Mutational analysis of a minibinder against TsaB

The target is TsaB, the type 1 dimerization subunit of the tRNA (adenosine(37)-N6)-threonylcarbamoyltransferase complex, from Lentisphaerota.

Target sequence: MPENLICALDLSGSFASFALTKGKDLVLAESFILQNRNNAVFFSSFFSKCSEYEIDISMIEKWIIGTGPGSFTGLRIASAYVMGITYGSFKKAVGISSAFPVAIESAIEKREKLGIIFPSSKEAVYFCTIFSDENGSLSMENTPVCLAKSELKYVESYKRFAVLCVANENEAIRASLPKNSSVIFLNRFPIEKMFCDFKGNYTCIEDLIYLKPPSVTIKV

Starting binder sequence: MSEKLKEFLKVLNEILGDLEEILEKIEEYEEEYGIDADELIDEVTEYLADLFFEVAREYALGKVKKFRKLKEKSEELVDEILENELKEFLKKS

The predicted pose of the binder on its target:
Amino acid sequence: MPENLICALDLSGSFASFALTKGKDLVLAESFILQNRNNAVFFSSFFSKCSEYEIDISMIEKWIIGTGPGSFTGLRIASAYVMGITYGSFKKAVGISSAFPVAIESAIEKREKLGIIFPSSKEAVYFCTIFSDENGSLSMENTPVCLAKSELKYVESYKRFAVLCVANENEAIRASLPKNSSVIFLNRFPIEKMFCDFKGNYTCIEDLIYLKPPSVTIKV
Amino acid sequence: MSEKLKEFLKVLNEILGDLEEILEKIEEYEEEYGIDADELIDEVTEYLADLFFEVAREYALGKVKKFRKLKEKSEELVDEILENELKEFLKKS
């Protein structure tokens, strides 16, 4: 009985991560801190690891690609590989915002509006919102935006925030948030949560080729 | 794996290697000369990402010979950046 190979890729925040499942079993999961600007090392590592585990990437039946925010160049490269691998076959490729796995890992509660933060630069972050309705169904309320860190203290309608960052950034980002806010820090991307069902929120792979960094939000 | 898919992956892997080469060299220059090349890095990676999409499109259209042309554009970019733009910046200092 063949077991479905499913691959998840994500390059959000300062991380690059991949995981594979065979049926329901997690076969491998790897996460790297992206050393500044070298997204290409991630793909070399991914293909090397597949070869090491004797995984034929043409046999992967479904691809789940995190759409960030994060390394948008890396996401476009990943989309190009996956488009070629899946072209003309029954294999599937979908995109999902990286905020959804973060929300699940943060134990988002029913009727919660969760603010999710991904570092962008020394002076800015990407900001996303995930809402869970009364049934626990998740949705993204707004397109992700790029905010100056100086603006984070004015984001007042959230009970708590989830932040994906390397651990040595925790204090700086905490200091930028409202003083009385509750904050959860994730110091690795929860790649395993990409295999949850985020129905209604997937995009097709062809749309991934048009990914752009979130717009810089100008003060007004 | 089909022969077309193997050639597709080979070309993408070669362009990825070109990107790695450029980024490693720019990092060396940043460290050696204390420069901030973030904007150049963004432009280079965006251009190569566009080449990656073109390779995927040409693969979908069955145009194997254009894979090689797109790979040649990547090599020209490597040469231009490593031999010309970075060296010209250093000559001005």
């Amino acid at each position: 009985m063949p077991e479905n190979l499913i691959c998840a890729l994500d390059l959000s925040g300062s991380f690059a991560s991949f995981a594979l499942t065979k049926g329901k079993d997690l076969v491998l999961a790897e996460s790297f801190i992206l050393q500044n600007r070298n997204n290409a090392v991630f793909f070399s590592s991914f293909f090397s690891k597949c070869s090491e585990y004797e995984i034929d990437i043409s046999m992967i039946e479904k691809w789940i690609i995190g759409t960030g925010p994060g390394s948008f160049t890396g996401l476009r490269i990943a989309s190009a590989y996956v488009m070629g691998i899946t072209y003309g076959s029954f294999k599937k490729a979908v995109g999902i915002s990286s905020a959804f796995p973060v929300a699940i890992e943060s134990a988002i509660e029913k009727r919660e509006k969760l603010g999710i933060i991904f570092p962008s630069s020394k002076e800015a972050v990407y900001f996303c919102t995930i809402f869970s309705d009364e049934n626990g169904s998740l949705s993204m309320e707004n397109t992700p935006v790029c905010l100056a860190k100086s603006e984070l203290k004015y984001v007042e309608s959230y009970k708590r925030f989830a932040v994906l960052c390397v651990a040595n950034e925790n204090e700086a980002i905490r200091a930028s948030l409202p003083k009385n806010s509750s904050v959860i820090f994730l110091n690795r991307f929860p790649i395993e949560k990409m295999f949850c069902d985020f129905k209604g929120n997937y995009t097709c792979i062809e749309d991934l080729i048009y990914l752009k960094p979130p717009s810089v939000t100008i003060k007004v | 794996m089909s022969e077309k898919l193997k050639e597709f992956l080979k070309v993408l892997n070669e362009i990825l290697g070109d990107l790695e080469e450029i980024l490693e060299k720019i990092e060396e220059y940043e460290e050696e000369y204390g420069i901030d090349a973030d904007e150049l890095i963004d432009e280079v990676t965006e251009y190569l990402a566009d080449l990656f999409f073109e390779v995927a499109r040409e693969y979908a259209l069955g145009k194997v010979k254009k894979f090689r042309k797109l790979k040649e554009k990547s090599e020209e970019l490597v040469d231009e950046i490593l031999e010309n733009e970075l060296k010209e910046f250093l000559k001005k200092s």

All structures and mutational effects described here are computed rather than measured.

1. Mutating the binder with L5E and E7S is expected to weaken binding. In helix 1, L5 rests against target I85, which the glutamate only grazes, while position 7 has no stable target contact in either form. A charged group is probably a poor partner for isoleucine. The starting design remains the parent sequence.

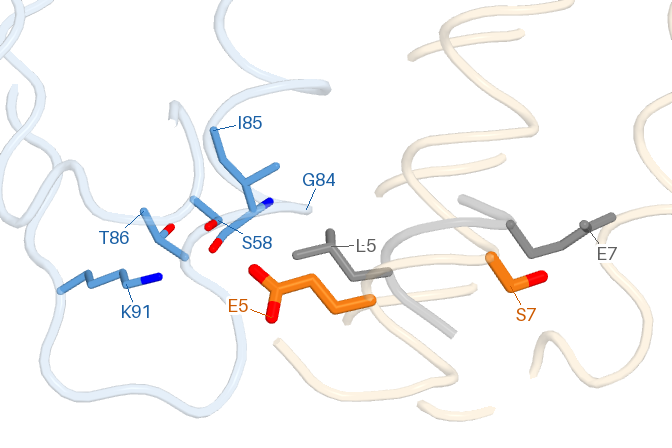
L5E and E7S near target G84 and I85, with old side chains in gray, new ones in orange and target residues in blue. Each close-up shows one of several predicted models, with close polar atoms joined by dashes; a bond that most other predictions lack is treated as absent in the text.

2. Applied to the parent sequence, L16F and A56P are predicted to disfavor binding strongly. Binder L16 originally meets target A40 and F43, and binder A56 meets target A80, but the candidate cannot be reliably placed. Proline may disrupt helix 2, or phenylalanine may crowd its site. Neither is kept.

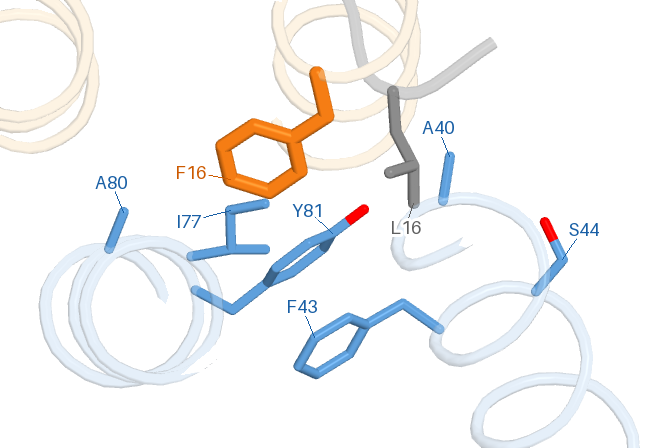
L16F among target A40, F43, I77 and Y81.

3. When introduced into this binder, L23M and T45Q greatly improve predicted binding. Methionine preserves the contact that leucine makes with target R37. In helix 2, T45 touches target T73, whereas the longer glutamine hydrogen-bonds to target N39 and the backbone of N36, plausibly suiting this polar region better. Binder D38 also gains a salt bridge to target R37, and binder L16 reaches target F47. The candidate becomes the parent sequence.

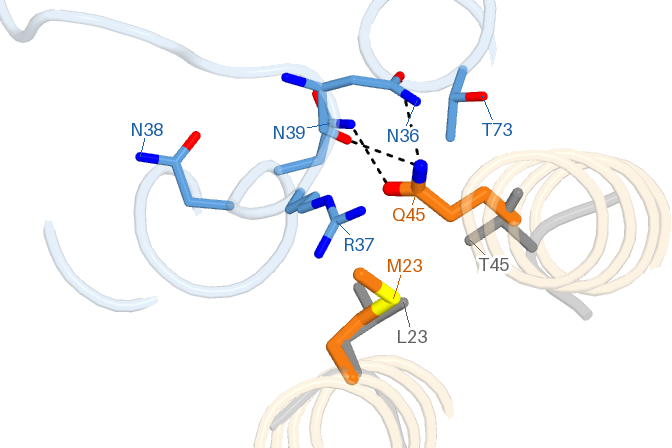
T45Q and L23M beside target N36, R37, N38, N39 and T73.

4. Y47M with F52I is expected to weaken binding. Binder position 47 has no persistent target contact before or after. F52 spans target I77 and Y81, while the smaller isoleucine reaches only I77, suggesting that the ring fills this hydrophobic site better. Contacts along helix 1 also rearrange, with binder L9 losing target I85. The pair is discarded.

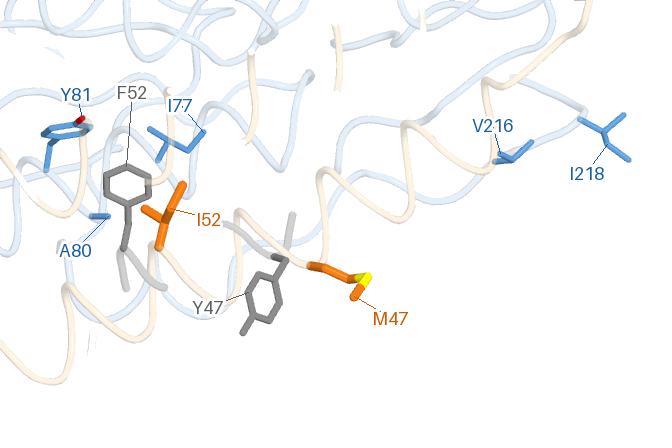
F52I and Y47M, shown with target I77, A80 and Y81.

5. Applied to the parent sequence, A56L and A60Q favor binding in the prediction. On helix 2, A56 touches target A80, whereas leucine extends to M83, a suitably nonpolar partner. Q60 retains the alanine's packing and backbone hydrogen bond with target Y87. Binder Y59 gains contact with that ring and a hydrogen bond to the target G84 backbone. These gains apparently outweigh lost contacts at target N36 and R37, and both mutations are carried forward.

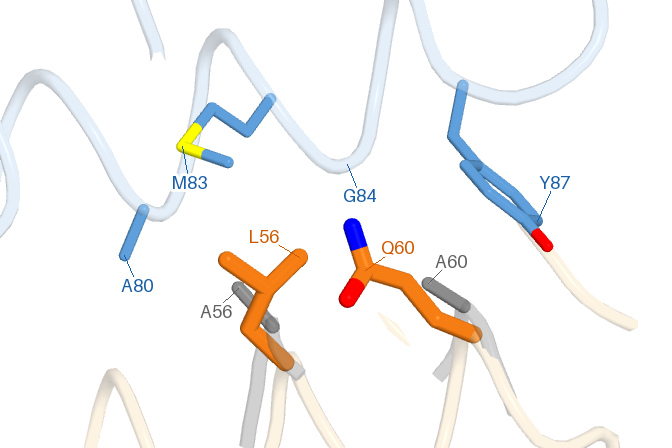
A56L and A60Q near target A80, M83, G84 and Y87.

6. When introduced into this binder, L12A and M23L impair predicted binding. Alanine still touches target Y81 but lacks the backbone hydrogen bond that L12 makes to it, and binder L16 loses target A40. Position 23, now beside target N38, keeps that contact. Helix 1 may sit less snugly, although the loss cannot be assigned to either mutation. The parent sequence stands.

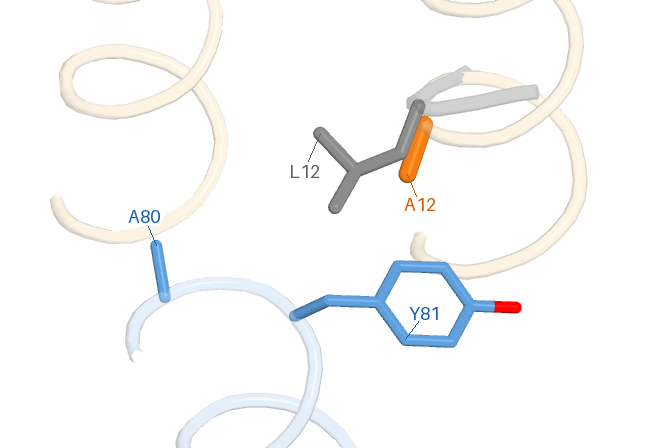
L12A beside target A80 and Y81.

7. E46K with F53Y is expected to weaken binding severely. In the parent sequence, E46 hydrogen-bonds to target T73 and forms a salt bridge with R76, while binder F53 lies against target R76, A80 and I209. No dependable arrangement emerges for the candidate, which is dropped. Lysine would plausibly repel the arginine, though the added tyrosine hydroxyl may also matter.

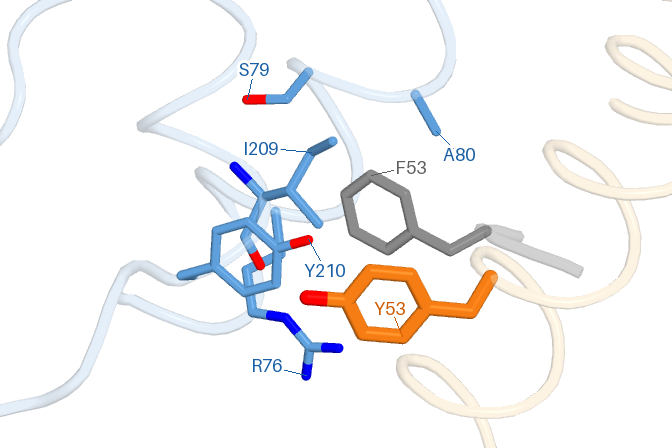
F53Y near target R76, A80 and I209, with the variant laid onto the earlier design's pose.

8. Applied to the parent sequence, F53V and Y59T are predicted to disfavor binding markedly. Valine keeps target I209 but loses R76 and A80. Threonine only brushes target Y87, giving up the tyrosine's packing against G84 and Y87 and its hydrogen bond to the G84 backbone. These short, branched side chains probably lack the reach of the rings, and neither is retained.

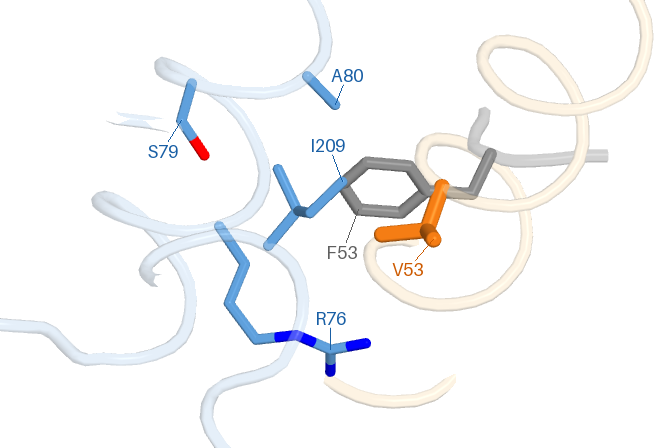
F53V with target R76, S79, A80 and I209.

9. When introduced into this binder, L9E and N13Q greatly impair predicted binding. L9 contacts target Y81 and I85, but glutamate retains only I85. Glutamine leans against target F47 and forfeits the asparagine's hydrogen bonding to Y81. Helix 1 thus appears to loosen its hold on Y81 while bringing a charge to a hydrophobic surface. The candidate is rejected.

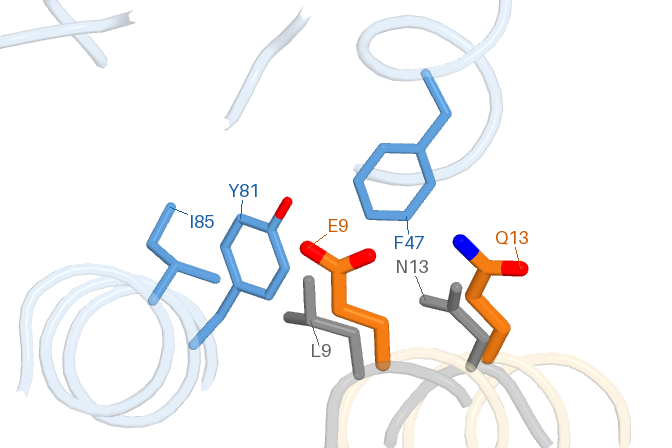
L9E and N13Q near target F47, Y81 and I85.

10. L12A with F53E is expected to leave binding about as it is. A12 again touches target Y81 without the backbone hydrogen bond. E53 loses the phenylalanine's contacts with target A80 and I209, but stays against R76 and adds a salt bridge to it. Charge pairing may compensate for the lost packing. The parent sequence is unchanged.

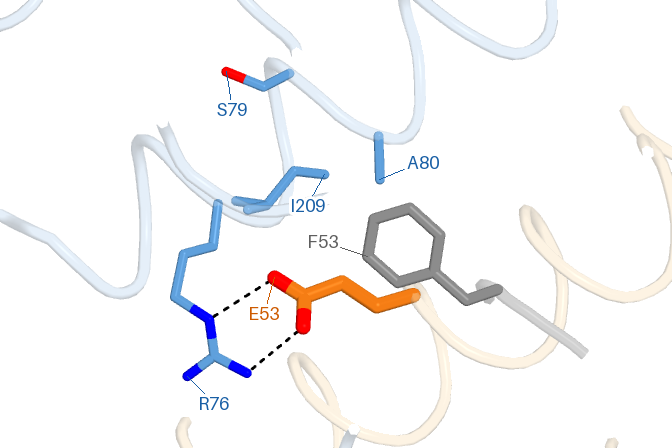
F53E with target R76, S79, A80 and I209.

11. Applied to the parent sequence, N13I and Q45Y strongly disfavor predicted binding. Isoleucine touches target F47, but its side chain cannot replace the asparagine's hydrogen bond to Y81. Y45 loses the glutamine's side-chain bond with target N39, yet bonds to the backbone from R37 to N39 and lies against those residues and T73. This broader contact does not rescue the candidate, perhaps because the Y81 bond matters more. Both mutations are set aside.

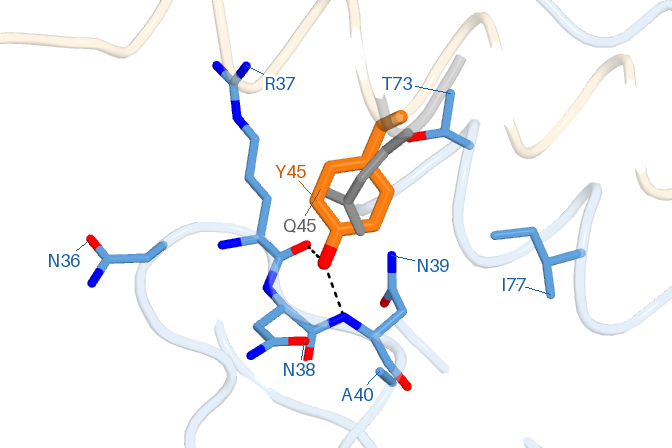
Q45Y beside target R37, N38, N39 and T73.

12. When introduced into this binder, L19F and E27P impair binding in the model. L19 meets target A40, whereas phenylalanine finds no lasting partner. Proline gives up the hydrogen bond from E27 to target N38 and scarcely reaches N36. Lacking an amide hydrogen, it may also distort helix 1. The pair is not adopted.

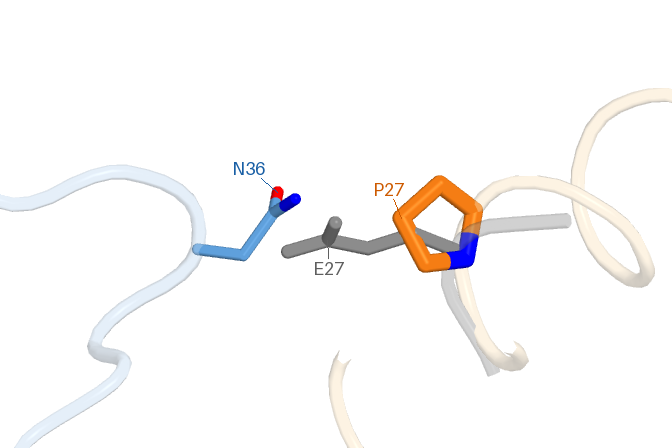
E27P near target N36, with the old binder laid onto the new pose.

13. L19D with E46K is expected to weaken binding drastically. The candidate has no credible modelled placement and is discarded. Aspartate puts a charge where binder L19 meets target A40, and lysine replaces the glutamate that engages target T73 and R76. Both candidates containing E46K behave this way, which is consistent with repulsion by R76, though neither isolates the mutation.

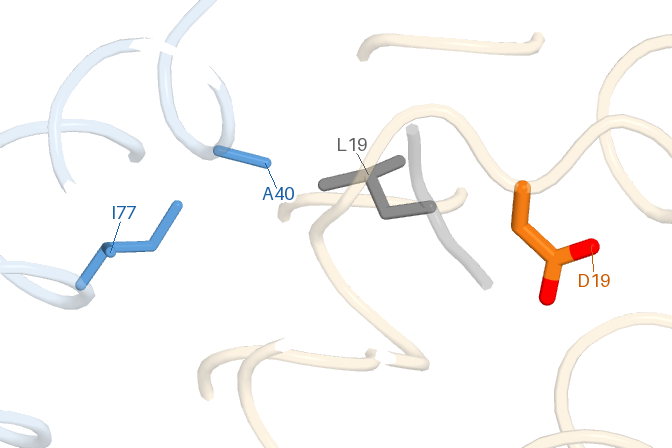
L19D near target A40 and I77.

14. Applied to the parent sequence, L12I and E27Q are predicted to disfavor binding. Isoleucine keeps the leucine's contact with target Y81 but not its backbone hydrogen bond. Glutamine skims target Q35, N36 and N38 without the glutamate's bond to N38. Binder N13 also loses a bond to target Y81, and binder L16 and E20 leave target A40, suggesting a shift of helix 1. The parent sequence is retained.

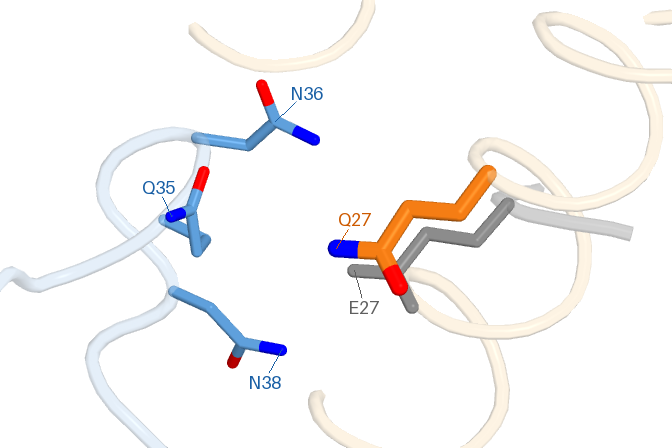
E27Q beside target Q35, N36 and N38.

15. When introduced into this binder, L5V and Q60N greatly impair predicted binding. Valine loses the leucine's marginal contacts with target S58, G84 and I85, while asparagine keeps the glutamine's packing and backbone hydrogen bond with target Y87. These small changes do not explain so large a loss. Neither mutation is kept.

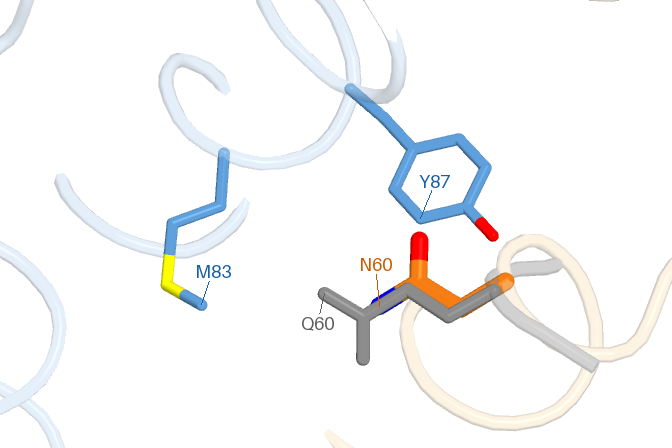
Q60N near target M83 and Y87.

The best design is candidate 5, which carries L23M, T45Q, A56L and A60Q and is predicted to bind far better than the starting design, with a confidently modelled interface.

Final binder sequence: MSEKLKEFLKVLNEILGDLEEIMEKIEEYEEEYGIDADELIDEVQEYLADLFFEVLREYQLGKVKKFRKLKEKSEELVDEILENELKEFLKKS

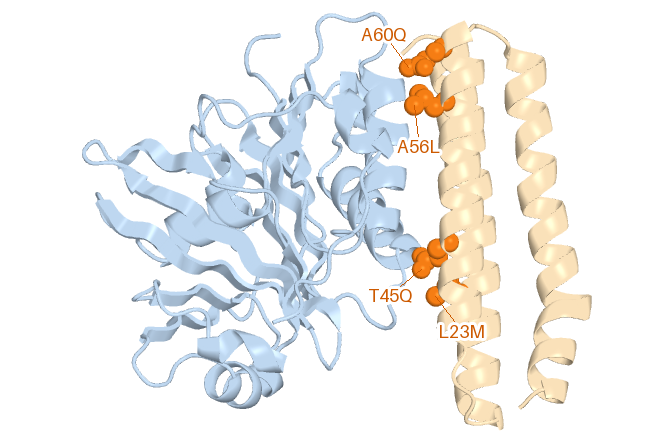
The final complex, with the target in pale blue, the binder in pale orange and side chains that differ from the start as orange spheres.

The predictions favor a binder that covers the target's hydrophobic helical surface with two helices. On helix 1, they favor leucines at 9, 12, 16 and 19, facing target I85, Y81, F47, F43 and A40, and an asparagine at 13 that hydrogen-bonds to Y81. On helix 2, they favor an aromatic ring at 52 for target I77 and Y81, leucine at 56 for M83, and Y59 with Q60 beside target G84 and Y87.

The polar part of the site appears to need complementary groups: glutamine at binder position 45 for target N39 and the neighboring backbone, glutamate at 27 for target N38, and acids at 38 and 42 for target R37 and at 46 and 50 for target R76. Binder position 53 accommodates phenylalanine or, apparently, a glutamate paired with R76.

Since the mutations come in pairs, these individual preferences remain inferences. The predictions argue against proline within either helix, charges on the nonpolar face of helix 1, a positive charge opposite target R76, and shortening the binder's aromatic residues to branched side chains.